The starting design is an 87-residue helical minibinder, modelled against a hemerythrin from Massilia. Every structure and outcome here is computed, with a prediction model's score for the interface standing in for an experiment.

Target sequence: MSTHGKPKSGAAIDALELLKADHEKVKSLFREFESLCDNAEDDDERKFELVDDICYELTVHSMIEEEIFYPVLRSLIDDDQLLDEAEVEHAGARDLISQLEVMYPGDDHFDAMVTVLGEEMAHHIDKEESDLFVAARRSGIDLDNLGERLSARKDELDDDLSSPPSPVDAMEPHNGARRTPRPPNE

Starting design: MSRAAREFLRMLDPETAELARRKLEAAPRGPAGALEALELLKRIAEETRSPEVRAAAIELMKALVSFAISYRRYAKSRGRRRGGRRR

Predicted complex (target, then binder):
């Protein structure tokens, strides 16, 4: 059944353009949150929606980077420190996200925590776009194919996270989770 | 409990494994339970000298964050959200 099956939808987007679009979306969400804080509008409903979207977008984005993008880059560039730093920055974001997921607008330090997350992500994004993306583009890798892999994985995560939560499946690391990083020796 | 969680538990000493099992079994009750499990997994990942244990803990932490996000978004889409009032 499925030979050549799918009609192409139009212009493919390469991996770096896909990831940069995610970055711009997240930065826009943080900017709107800051605007609500600056205008002293007590719109807790909108603040809650923005933080919900920020946490979602960062989580999906960091997962596809860690599952697909970073492992590919480790095989192509000789700069493990840069990738290690990126993973540490993701871990910091994950920690803040987990705390925000049990908080509400108006709780102590809610706004400050979102602001710190935004500052840390802005720094992370700047490093990624100035260093990792440049190295990826120079590597000669097929960025369109990589973009298709990232997009497909993102669609799977969007489907998973839009479904009613399942305790069993939610704790099952999927796909790349079983790929071990290369051990230091052995 | 998931297969990944059971495999992770087998990597730990018995005392740590029992504590982790308890937290992981409670995690699906909602974001607060997931947060408790995440805090334990973070400590394990920071303290272990085993790269295999560290990697497994990190993968479970990612799954738990994803669960917490999904739980909160699903609850929001079904009903109303109360703007942060205490509790």
């Amino acid at each position: 059944m499925s030979t050549h099956g799918k009609p192409k939808s139009g212009a493919a987007i390469d991996a770096l353009e896909l990831l940069k679009a995610d970055h711009e979306k997240v930065k826009s969400l943080f900017r709107e949150f800051e605007s609500l804080c600056d205008n002293a509008e007590d719109d807790d409903e909108r603040k809650f929606e923005l933080v919900d979207d920020i946490c979602y977008e960062l989580t999906v984005h960091s997962m596809i980077e860690e599952e697909i993008f970073y492992p590919v880059l480790r095989s192509l560039i000789d700069d493990d420190q840069l990738l290690d730093e990126a993973e540490v920055e993701h871990a910091g974001a994950r920690d803040l996200i987990s705390q925000l997921e049990v908080m509400y607008p108006g709780d102590d330090h809610f706004d400050a925590m979102v602001t710190v997350l935004g500052e840390e992500m802005a720094h992370h994004i700047d490093k990624e776009e100035s260093d990792l993306f440049v190295a990826a583009r120079r590597s000669g890798i097929d960025l369109d194919n990589l973009g298709e892999r990232l997009s497909a994985r993102k669609d799977e995560l969007d489907d998973d996270l839009s479904s009613p939560p399942s305790p069993v499946d939610a704790m099952e690391p999927h796909n790349g989770a079983r790929r071990t990083p290369r051990p230091p020796n052995e | 409990m998931s297969r990944a969680a059971r495999e992770f538990l087998r990597m730990l000493d018995p005392e740590t494994a029992e504590l982790a099992r308890r937290k992981l079994e409670a995690a699906p009750r909602g974001p607060a339970g997931a947060l408790e499990a995440l805090e334990l997994l973070k400590r394990i990942a920071e303290e272990t000298r085993s790269p295999e244990v560290r990697a497994a803990a990190i993968e479970l932490m990612k799954a738990l964050v994803s669960f917490a996000i999904s739980y909160r978004r699903y609850a929001k889409s079904r009903g109303r959200r109360r703007g942060g009032r205490r509790r």

The binder lays its fourth helix across a largely acidic surface. Its Ile69 rests on target Tyr56, Thr59 and Glu101, while its Lys62, Arg73 and Lys76 form salt bridges. Binder Phe67, Tyr71 and Tyr74 gather around Pro165 in a target loop. From the third helix, Leu35 meets target Ser98 and Val102, and Lys42 pairs with target Asp95. Each candidate is built from and compared with the parent, the best design so far.

The first candidate, Arg72→Lys in the fourth helix, ranks far lower. Arginine lies against target Phe48 and Glu101 and hydrogen-bonds to the backbone of Leu100, Glu101 and Met103. With lysine, the model cannot place the binder reliably, which suggests that positive charge alone is not enough here.

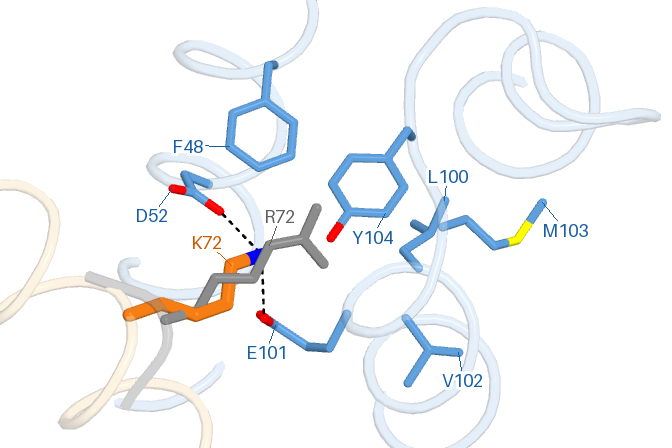
Arg72→Lys, with the old side chain in gray, the new one in orange, and target residues including Phe48, Glu101 and Met103 in blue. In every panel, a dashed line is a polar contact in that particular model; the description keeps to bonds found in a majority of the models.

Pairing Leu38→Pro with Gly84→Ala gives a candidate predicted to bind more weakly. Leu38, in the third helix, only grazes target Ser98, and the loop residue Gly84 has no lasting contact. The new pose is uncertain. Proline may disrupt the helix, though the two replacements are not tested separately.

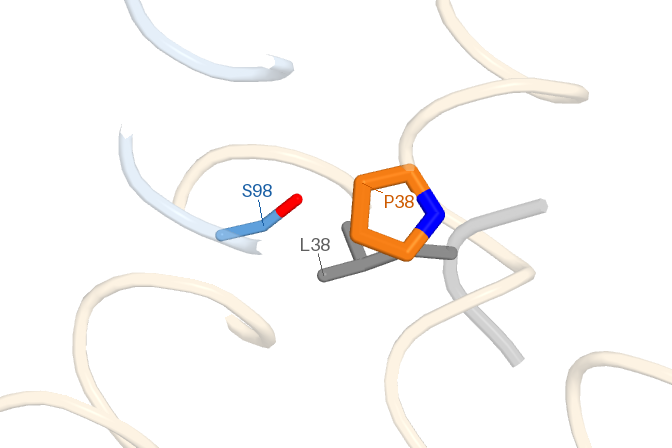
Leu38→Pro beside target Ser98.

Ala68→Asp, in the fourth helix, is far inferior by the score. Alanine lightly touches target Glu101, so aspartate would put one negative charge beside another. That repulsion may be why the model finds no convincing complex.

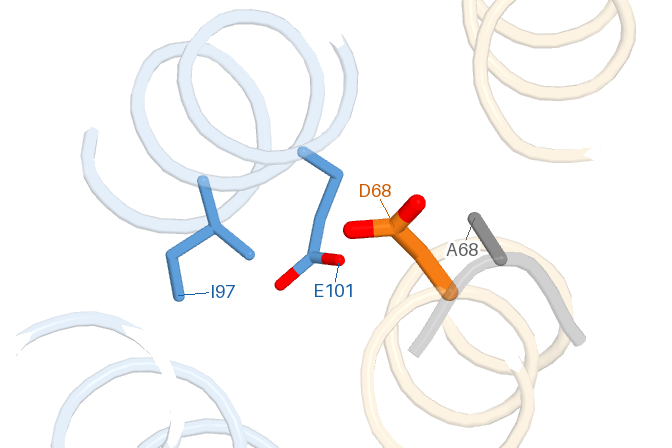
Ala68→Asp laid onto the parent's pose, near target Ile97 and Glu101.

With Arg72→Asn and Arg80→Leu together, the binder is predicted to bind much more tightly. Asn72 trades arginine's spread of contacts for hydrogen bonds to both the backbone and the side chain of target Glu101. Position 80, in a loop, has no steady partner before or after. The short amide is therefore the likelier cause, although no candidate isolates it. Both replacements pass into the new parent.

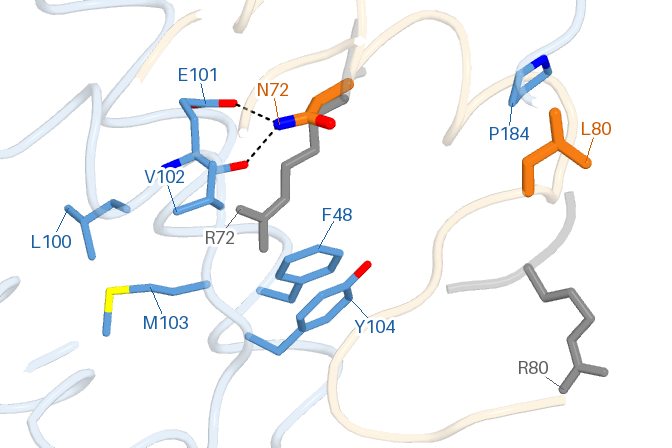
Arg72→Asn and Arg80→Leu, with target residues including Phe48, Glu101 and Pro184.

A candidate carrying Ser2→Ala and Glu59→Tyr is much less likely to bind, by the model. Near the binder's N-terminus, Ser2 sits against target Met171 and Glu172 and hydrogen-bonds to the Met171 backbone. Glu59, in the fourth helix, brushes target Pro173 and His174. No dependable pose emerges, and the lost hydroxyl, the added ring or both could be responsible.

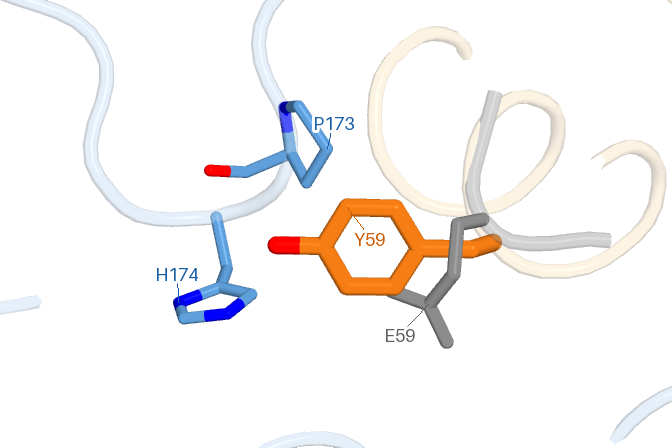
Glu59→Tyr laid onto the parent's pose, beside target Pro173 and His174.

Glu59→Phe, made alone, ranks far below the parent. The binder's placement again becomes uncertain, so an aromatic ring at 59 can do harm with Ser2 intact. Glutamate's faint contact with target Pro173 and His174 does not explain so large an effect.

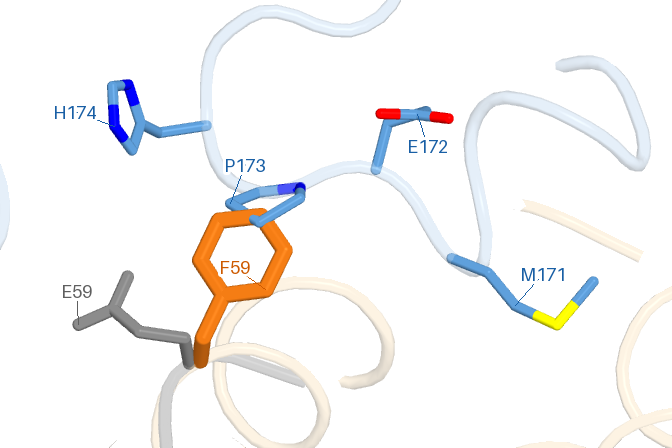
Glu59→Phe laid onto the parent's pose, with target Met171 through His174.

Arg73→Tyr is expected to make a much weaker binder. This fourth-helix arginine forms salt bridges with target Asp52 and Asp53 while leaning on Tyr56. Tyrosine could offer packing but no positive charge, a plausible reason why the model no longer settles on a pose.

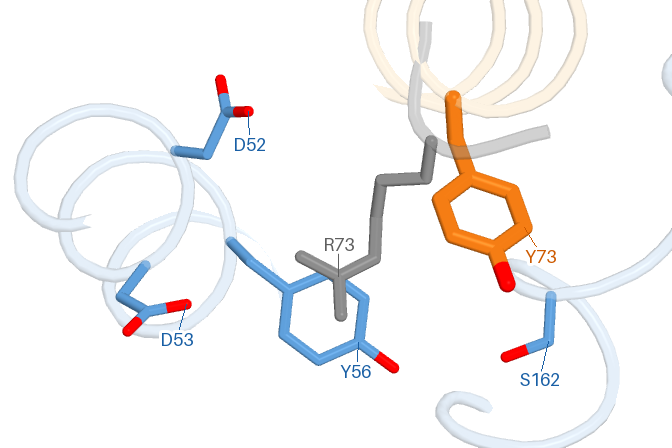
Arg73→Tyr among target Asp52, Asp53, Tyr56 and Ser162.

Phe67→Tyr, on the same helix, leaves the ranking essentially unchanged. Either ring lies against target Pro165 and Ala170, and the added hydroxyl gains no new partner. Binder Ala68 loses its packing against target Glu101 at no evident cost. The parent keeps phenylalanine.

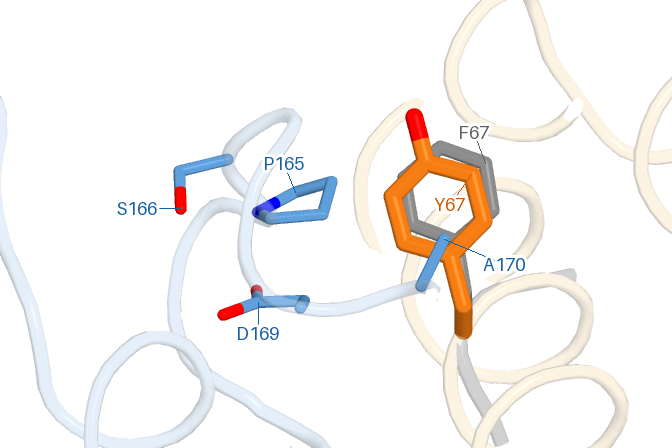
Phe67→Tyr with target Pro165, Ser166, Asp169 and Ala170.

Pro31→Asp, in the third helix, is predicted to bind far more weakly. Proline just reaches target Glu101 and Val102, while the aspartate version cannot be placed with confidence. An acid near Glu101 may again be repelled, or proline's rigidity may help shape this part of the binder.

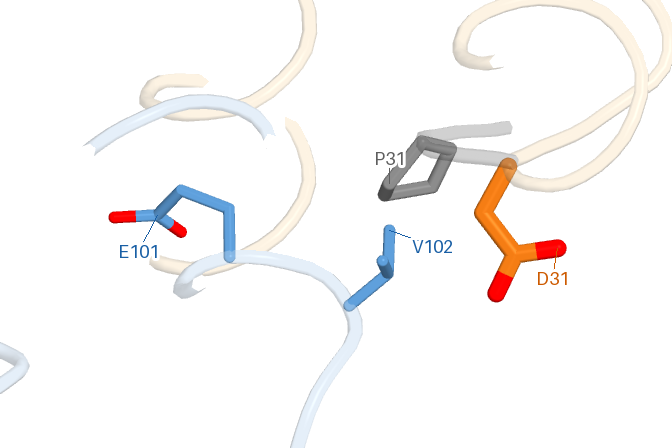
Pro31→Asp near target Glu101 and Val102.

The candidate with Ala68→Ser is superior by the score and becomes the parent. Serine sits against target Glu101, as alanine does just before the change, and no new hydrogen bond appears, so the contacts leave the gain unexplained. A small, uncharged polar group may suit a spot where aspartate's charge does not.

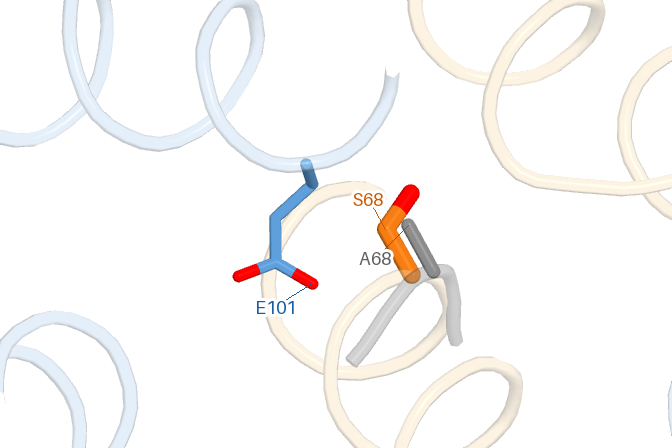
Ala68→Ser next to target Glu101.

Combining Arg73→Trp with Arg81→Phe sends the binder far down the ranking. In the parent, Arg73 pairs with target Asp52 and rests on Tyr56, while the binder's loop residue Arg81 lies against target Phe48. The candidate has no trustworthy pose. The result echoes tyrosine at 73, but the replacement at 81 may contribute, since both remove positive charge near an acidic surface.

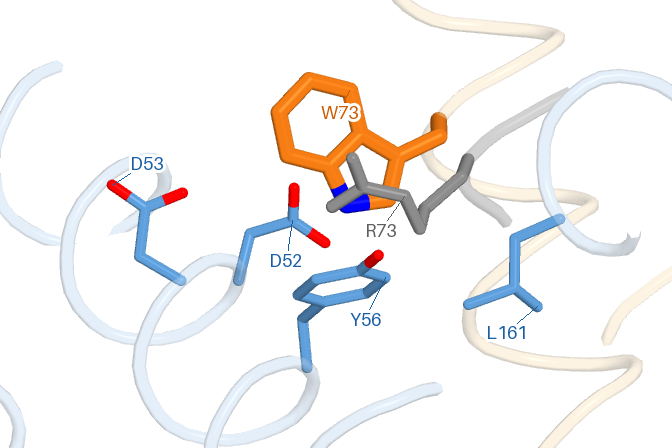
Arg73→Trp with target Asp52, Asp53, Tyr56 and Leu161.

Arg6→His and Arg21→Asp, in the first and second helices, together yield what is expected to be a weaker binder. Neither position holds a consistent contact with the target before or after, so the interface offers no direct explanation. Reduced positive charge or an effect on the binder's own fold is possible.

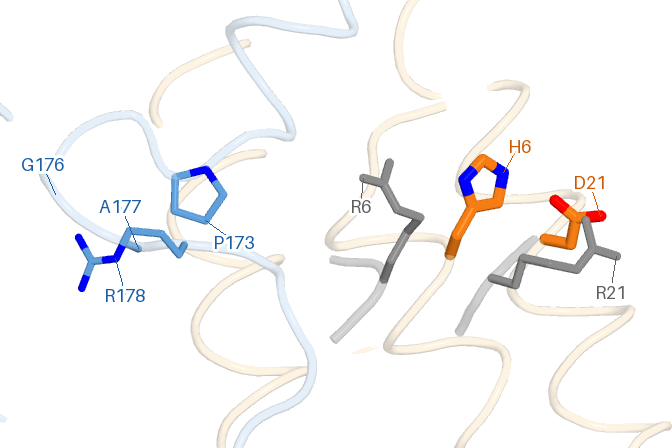
Arg6→His and Arg21→Asp, with target Pro173, Gly176, Ala177 and Arg178.

In those same two helices, Arg10→Glu with Pro28→Ala ranks about level with the parent. Position 10 has no regular target partner, and alanine at 28 meets target Pro167 as proline does. Elsewhere, binder Arg82 gains a salt bridge to target Glu45, while binder Leu38 loses its packing against target Ser98. Neither replacement is carried forward.

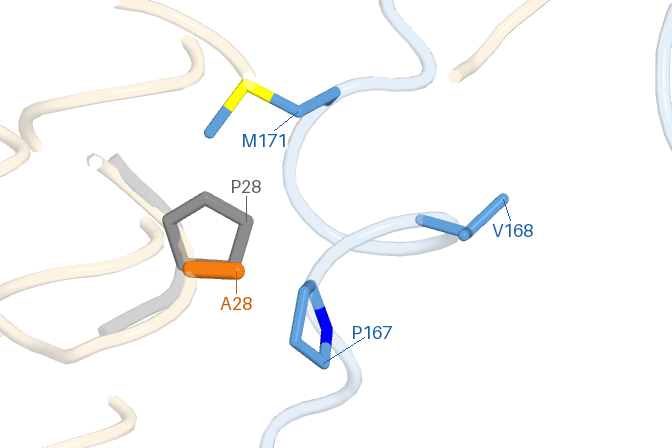
Pro28→Ala near target Pro167, Val168 and Met171.

Leu38→Tyr makes the design more likely to bind, by the model. Where leucine rests only on target Ser98, tyrosine spans Arg94, Asp95 and Ser98 and hydrogen-bonds to both the backbone and the side chain of Asp95. Binder Val65 also gains contact with target Ser98. A broad ring with a polar tip appears well matched to this polar stretch of target helix, and the candidate becomes the parent.

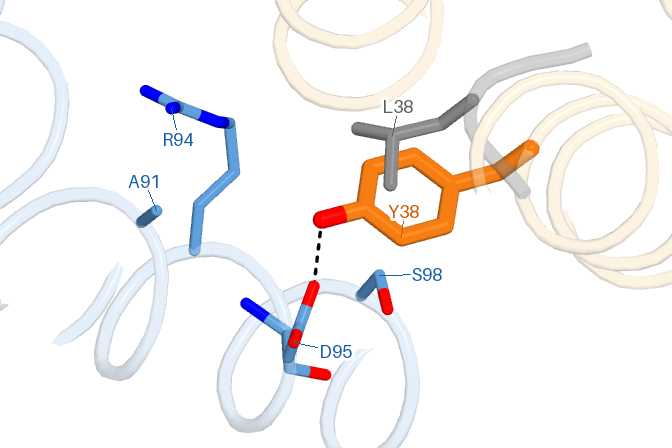
Leu38→Tyr with target Ala91, Arg94, Asp95 and Ser98.

Asn72→Gly is predicted to bind much more weakly. With no side chain, position 72 loses its hydrogen bonds to target Glu101, and the binder shifts. Its Ala63, Val65 and Arg81 come away from target Met171, Ser98 and Phe48, respectively. This supports the idea that asparagine anchors the pose, though glycine may also loosen the helix. The parent stays as it is.

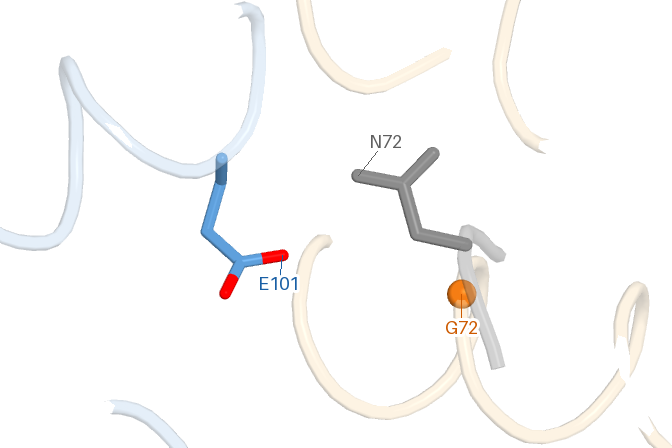
Asn72→Gly beside target Glu101.

The best design of the series carries Leu38→Tyr, Ala68→Ser, Arg72→Asn and Arg80→Leu. It ranks far higher than the start, and the model is confident in its interface.

Final design: MSRAAREFLRMLDPETAELARRKLEAAPRGPAGALEAYELLKRIAEETRSPEVRAAAIELMKALVSFSISYNRYAKSRGLRRGGRRR

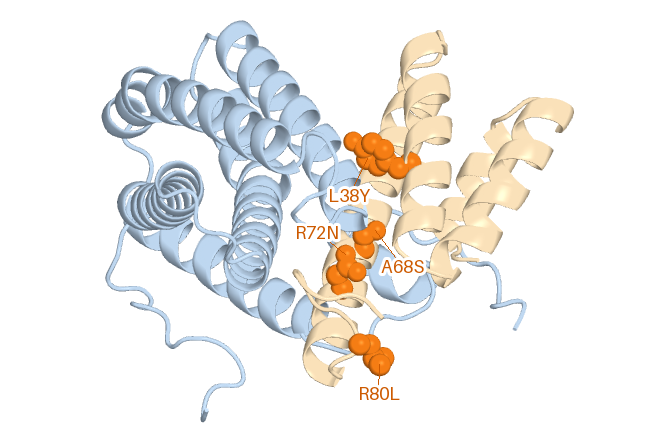
The whole final complex, with the target in pale blue, the binder in pale orange and the side chains that differ from the start as orange spheres.

Against this target, the predictions favor a binder that meets target Glu101 with compact, uncharged polar side chains: asparagine at 72 for hydrogen bonding and serine at 68 for close contact. At binder position 38 they favor tyrosine, which both covers the target helix and hydrogen-bonds to its Asp95. They also favor keeping arginine at 73, near target Asp52 and Asp53, although in the final model it retains only its packing against Tyr56.

Around these positions, the modelled interface uses hydrophobic side chains at binder 35, 65 and 69, and lysines at 42, 62 and 76 opposite target Asp95, Glu66 and Asp52, none of which is varied here. Aromatic rings at binder 67, 71 and 74 cover target Pro165, with phenylalanine and tyrosine serving about equally at 67.

The predictions disfavor aspartate at binder 31 or 68, close to target Glu101, along with lysine or glycine at 72 and aromatic rings at 59 or 73. On the less certain evidence of paired replacements, they also argue against proline at 38 and against giving up the arginines at 6 and 21 together.